Substitutions in a nanobody against 5-carboxymethyl-2-hydroxymuconate isomerase

The surface this nanobody covered on 5-carboxymethyl-2-hydroxymuconate isomerase, from Alphaproteobacteria, consisted of a helix near the C-terminus, the loop leading into it, and neighboring loops and helix ends from earlier in the chain. Every structure and outcome here was computed, and none was checked at the bench.

Target sequence: MAHLSFEYSANLEPELDLQAFCDLMRDVMRDSGVFPLGGIRVRGTRVDVCAVASGEPEIAFIDMTVRMGQGRDEATRTEVTETLYSAAEDWLRPRIGETPFALSLEIMEIDARFAEKRFNSLHAFLKAKDVSGG

Starting nanobody: EVKLVESGGGLVQPGGSLRLSCAASGFTGRIGSMGWYRQTPGKQRDLVADIFDDGDINYGDSVKGRFTISRDNTKNTVYLQMNSLKPEDTAVYYCAAEILGPSTTYYWGQGTQVTVSS

Predicted starting complex, target first:
């Protein structure tokens, strides 16, 4: 299970294709070789009410949090952090331009003792799609 | 080349038990999941049980409580213990594995027949 949640300042919405950013980050997680495809979920939340740094209205941010299942070692978590952050930075840098902007990412592990996800048909759906092509 | 080798199918009476196994070999990368799907003629493959690299397990509704999936990561092998078998469990059972990478790939075994008949 691997969730990427990003909160973004509302002032970015006219300037960025946030759905394209969401799709990019899903694709980067898929291609990392770390996460089962059916467990990847990426989502964005617009932040309408925020107070950032000195308060100028042009200041913008994207804060990313990855929640993943346990069992991946520290080297793997470090590599995932760098891969996701670098991909986001590469996509954002030419689009942000001179806007005062902050990009952050942190990783958290899901405590399996307090997680439930038994109602999930996504993995079976993906496998069923693959049957004819191998 | 990735290969999944299934065993343990057969003919059994209602209320009986069978144990399936599936061993994966020849892959590069990580196994994200391994599991079992079953198919009757004219129908699509249905989930029986999946076990994931983080220890999560997912069962099909009709087998919950009767079937148990387990794995041996040192052998890259998944097992399906099938108890209290019913005629409705009659199907071809396929092992499936998800191999993670730049392009996640799914691999399937040849299928093993399970027949539950009085």
């Amino acid at each position: 299970m691997a969730h990427l949640s990003f909160e973004y300042s509302a002032n970015l919405e006219p300037e960025l294709d946030l759905q394209a950013f969401c799709d990019l980050m899903r694709d980067v997680m898929r291609d990392s070789g770390v996460f089962p495809l059916g467990g990847i979920r990426v989502r964005g939340t617009r932040v309408d009410v925020c107070a950032v740094a000195s308060g100028e209205p042009e200041i913008a941010f994207i804060d990313m949090t990855v929640r993943m299942g346990q069992g991946r070692d520290e080297a793997t978590r470090t590599e995932v952090t760098e891969t996701l952050y670098s991909a986001a930075e590469d996509w954002l840098r030419p689009r942000i331009g001179e806007t005062p902007f902050a990009l952050s990412l942190e990783i958290m592990e899901i405590d399996a003792r307090f997680a439930e996800k038994r109602f999930n048909s996504l993995h079976a759906f993906l496998k069923a799609k693959d049957v004819s092509g191998g | 080349e990735v290969k999944l080798v299934e065993s343990g199918g057969g003919l059994v009476q209602p209320g009986g038990s069978l144990r399936l196994s599936c061993a994966a070999s020849g892959f590069t990368g990580r196994i994200g999941s391994m599991g079992w799907y079953r198919q009757t003629p004219g129908k699509q493959r249905d989930l029986v049980a999946d076990i994931f690299d983080d220890g999560d397990i997912n069962y099909g509704d009709s087998v919950k409580g009767r079937f148990t999936i387990s794995r041996d990561n040192t052998k890259n092998t998944v097992y399906l213990q099938m108890n209290s078998l019913k005629p409705e469990d009659t199907a071809v059972y396929y092992c499936a594995a998800e191999i993670l990478g730049p392009s996640t790939t799914y691999y399937w075994g040849q299928g093993t027949q399970v027949t539950v008949s009085s």

Numbering is sequential along each chain, with no antibody scheme. Each mutant was made from the best design so far, called the template.

F52Y added a hydroxyl to a CDR2 ring that rested against target H123. The predicted effect on binding was unfavorable, so F52 stayed. The tyrosine touched target P36 and hydrogen-bonded to H123, but binder N58 lost its hydrogen bond to the backbone of target N120, which may have outweighed those gains.

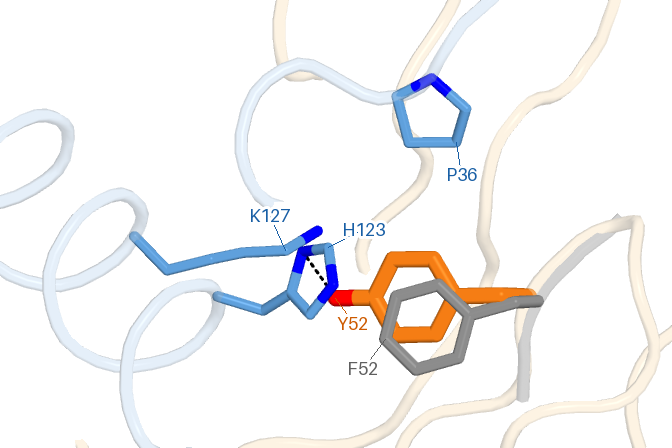
F52Y, with the old side chain gray, the new one orange, and target P36, H123 and K127 blue. Here and below, any dashes link polar atoms that lie close in one sampled model; only those that persist from model to model count as bonds in the text.

D50T replaced the CDR2 aspartate that formed a salt bridge with target K127. The nanobody was now predicted to bind far less readily, and D50 was retained. No reliable pose emerged, but a neutral threonine cannot balance the lysine's charge, which probably explains the loss.

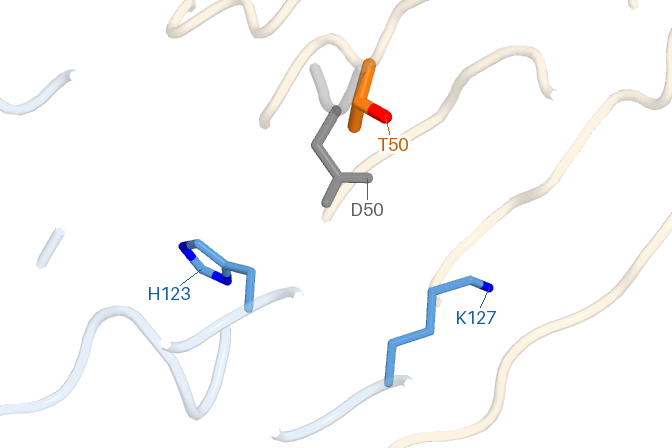
D50T beside target H123 and K127.

N58L+T105R changed a CDR2 asparagine that hydrogen-bonded to the backbone of target N120 and a CDR3 threonine with no consistent contact. The computed call was that binding went up, and this mutant became the template. L58 lay against target R118 and N120, while R105 had no settled partner in this model. The leucine's packing may have helped, but the pair could not show which substitution was responsible.

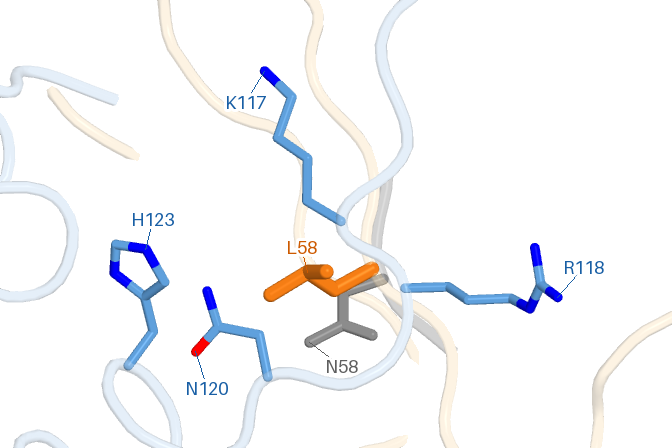
N58L among target K117, R118, N120 and H123.

Y106F removed the hydroxyl from a CDR3 ring lying on target L126, K127 and D130. This mutant was modelled as neither clearly stronger nor weaker than the template, which kept its tyrosine. Phenylalanine touched the same helix residues, suggesting that the hydroxyl contributed little.

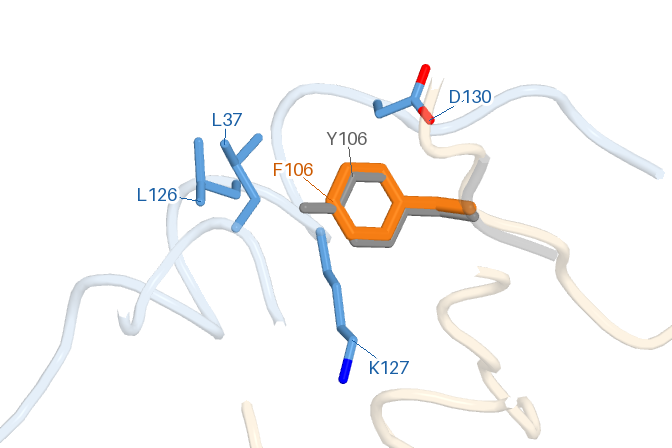
Y106F with target L37, L126, K127 and D130.

L58F+Y106K enlarged the leucine next to target R118 and N120 and replaced the ring on target L126, K127 and D130. Predicted binding was severely impaired, and neither substitution was kept. The model could not place the nanobody with confidence. A lysine would give up ring packing and might repel target K127, though the bulkier F58 could also have been at fault.

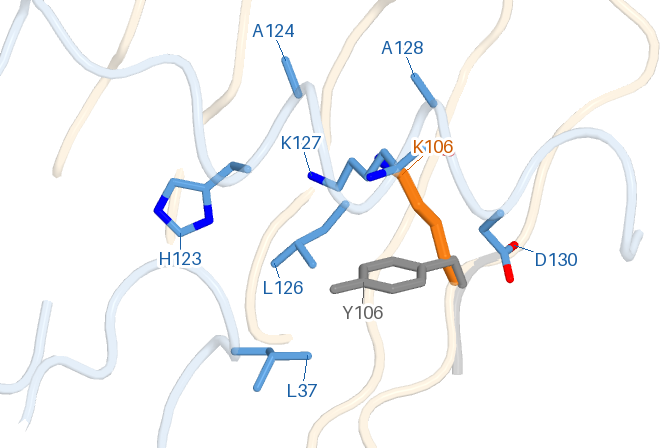
Y106K laid onto the template's pose, near target L126, K127 and D130.

D56W replaced a CDR2 aspartate that leaned on target K117 and formed a salt bridge with it. The effect on binding was computed as favorable, and W56 joined the template. The tryptophan spread across target K117, N120 and H123, while binder L58 lost touch with N120. The broad indole surface apparently more than repaid the lost charge pair.

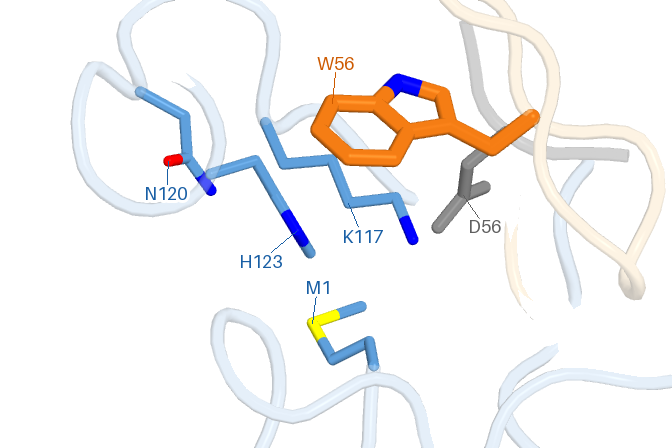
D56W beside target K117, N120 and H123.

R105T restored the original CDR3 threonine. In the current template, the arginine lay against target L37 and hydrogen-bonded to the backbone of target R30, despite that residue's like charge. The mutant was expected to bind less readily, so R105 remained. Threonine held no lasting contact, probably for lack of reach. This reversion showed that the arginine helped in its own right, at least in this background.

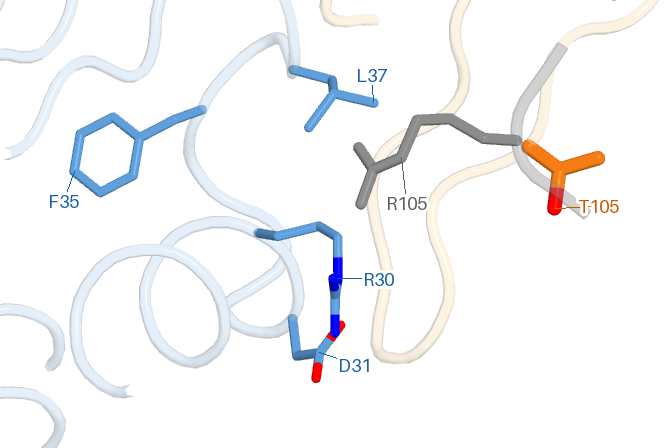
R105T near target R30, D31, F35 and L37.

D53K+W56Y reversed the charge of a CDR2 aspartate that touched target P36 and paired with target R72, and shrank the ring covering target K117, N120 and H123. The prediction put binding sharply down, and the pair was dropped. There was no dependable pose to inspect. Repulsion between binder K53 and target R72 was a plausible cause, but the tyrosine's share could not be separated out.

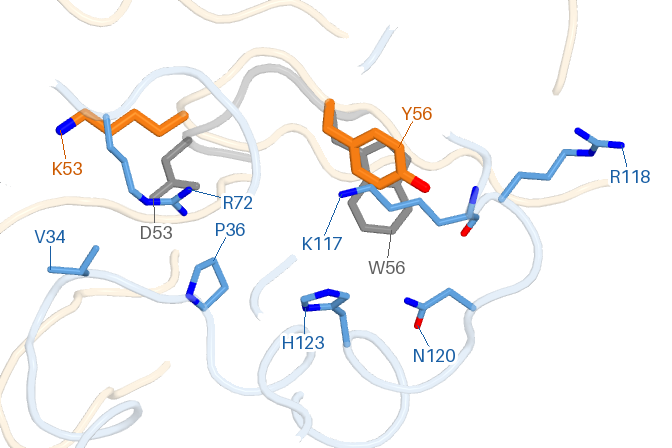
D53K+W56Y laid onto the template's pose, with target P36, R72, K117, N120 and H123.

Y106I put a branched aliphatic side chain in place of the ring on target L126, K127 and D130. It was modelled as a much weaker binder than the template and was set aside. Isoleucine still met K127 and D130 but missed L126. Since phenylalanine had been tolerated, this stretch of helix seemed to need a ring's length and flat face, beyond simple hydrophobicity.

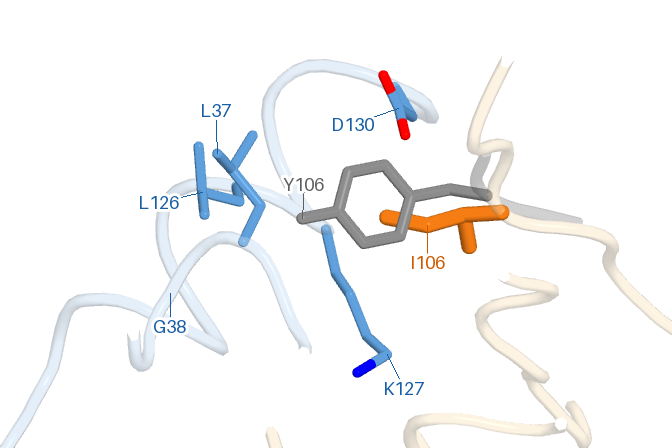
Y106I beside target L126, K127 and D130.

D54M replaced a CDR2 aspartate that touched target G69 and made a salt bridge with target K117. Predicted binding improved, and M54 was carried forward. The methionine settled against target G71 and R72, while binder D53 lost its contact with target P36. A flexible nonpolar chain may have suited the glycine backbone and the arginine's aliphatic stem well enough to offset the missing salt bridge.

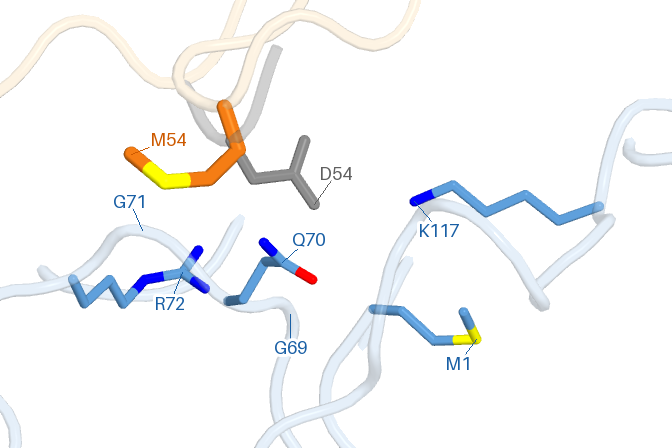
D54M with target G69, G71, R72 and K117.

S103G removed a CDR3 side chain that had no regular contact with the target. Its computed effect on binding was favorable, making this the new template. Glycine had no steady partner either, so contacts did not explain the gain. Extra backbone freedom may have eased the loop's turn.

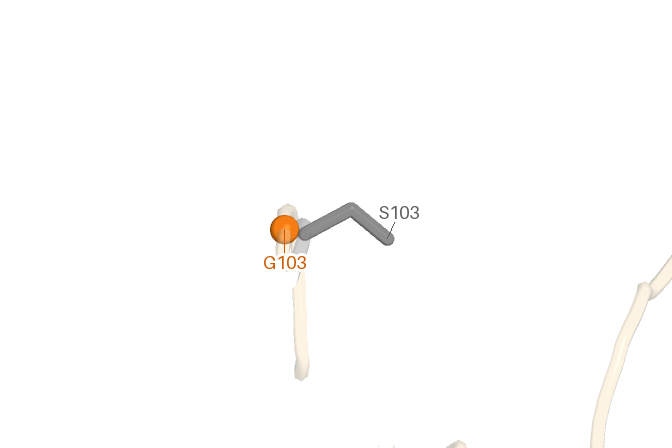
S103G, with no target residue near enough to draw.

G101Y added a large ring where CDR3 only grazed target R30, D31 and G33. The nanobody was now expected to bind far less readily, so the glycine stayed. Tyrosine found no stable contact, and binder P102 came away from target D31, suggesting that the substitution had displaced the loop.

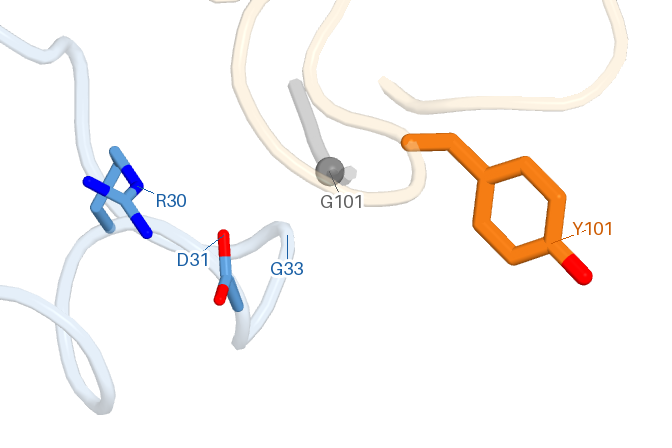
G101Y near target R30, D31 and G33.

G101Q put a slimmer, polar side chain on the same glycine at the edge of target R30, D31 and G33. The modelled call was that binding fell, and the template was unchanged. Glutamine also failed to engage the target consistently. Both results at this position fit a need for very little bulk, or for a backbone shape that glycine adopts easily.

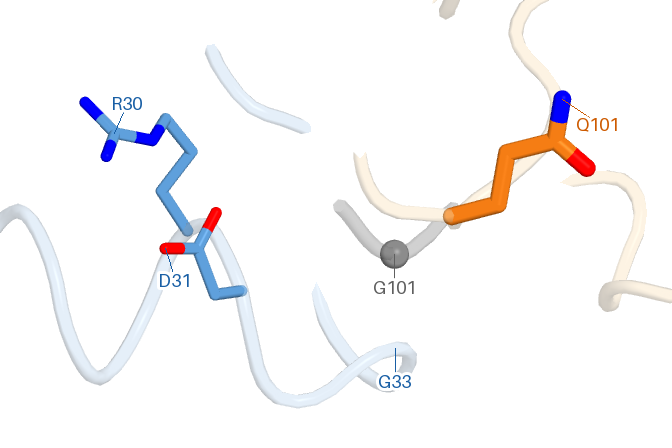
G101Q near target R30, D31 and G33.

R105Q replaced the arginine that reached target L37 and the backbone of target R30. The mutant was predicted to be much the weaker binder and was not kept. Glutamine made no persistent contact. Binder G103 and T104 gained hydrogen bonds to target D31 and the target R30 backbone, respectively, but binder R30 lost its bond to the target G33 backbone, and binder P102 left D31. Like threonine, glutamine was probably too short to hold the loop as arginine did.

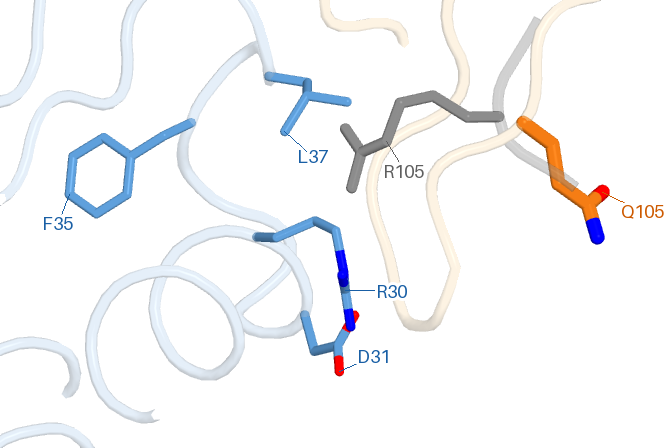
R105Q with target R30, D31, F35 and L37.

P102H exchanged the CDR3 proline that sat against target D31. Computed binding was impaired, and P102 remained. Histidine touched the same residue, so the contacts offered no explanation, although proline's rigidity may have helped to shape the loop.

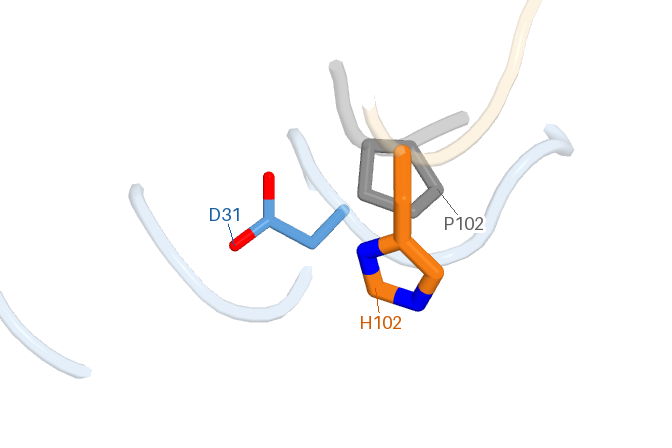
P102H beside target D31.

D53F put an aromatic ring in place of the aspartate paired with target R72. The predicted effect on binding was unfavorable, and D53 was kept. Phenylalanine found nothing to rest on consistently, so the salt bridge was apparently lost without compensation.

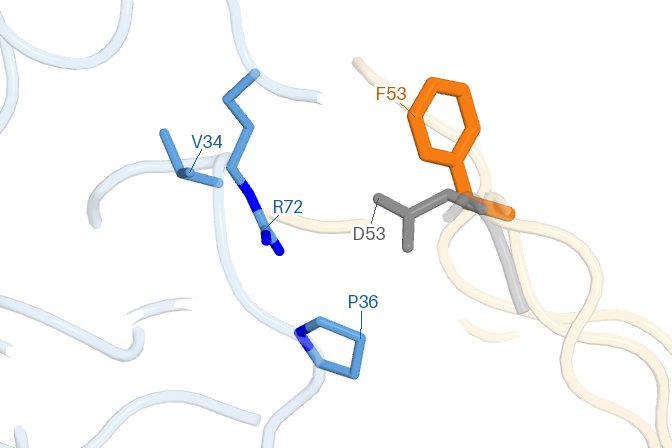
D53F near target V34, P36 and R72.

The best design overall carried D54M+D56W+N58L+S103G+T105R. It was predicted to bind far better than the starting nanobody, with a confidently modelled interface.

Final sequence: EVKLVESGGGLVQPGGSLRLSCAASGFTGRIGSMGWYRQTPGKQRDLVADIFDMGWILYGDSVKGRFTISRDNTKNTVYLQMNSLKPEDTAVYYCAAEILGPGTRYYWGQGTQVTVSS

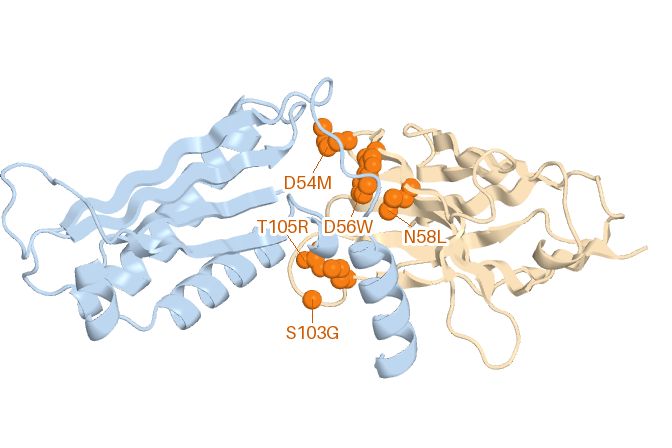
The whole final complex, with the target pale blue, the nanobody pale orange, and side chains that differ from the start as orange spheres.

For this target, the predictions favored a binder that surrounded K127 on the C-terminal helix, with an acid at binder position 50, a hydrogen bond from S33, and aromatic packing from Y37, W108 and either tyrosine or phenylalanine at 106. In CDR2 they favored phenylalanine at 52 against target P36 and H123, and aspartate at 53 facing target R72. The salt bridges to target K117 were replaceable, with methionine at 54 and tryptophan at 56 preferred. Leucine at 58 was retained, but its contribution was never isolated.

In CDR3, binder E98 and L100 covered the target segment from G33 to L37, though neither was varied. The models preferred glycine at 101 and 103, proline at 102, and a long arginine at 105 reaching target L37 and the backbone of target R30. They argued against removing the acids at 50 or 53, adding a hydroxyl at 52, adding bulk at 101, shortening 105, or giving up the ring at 106.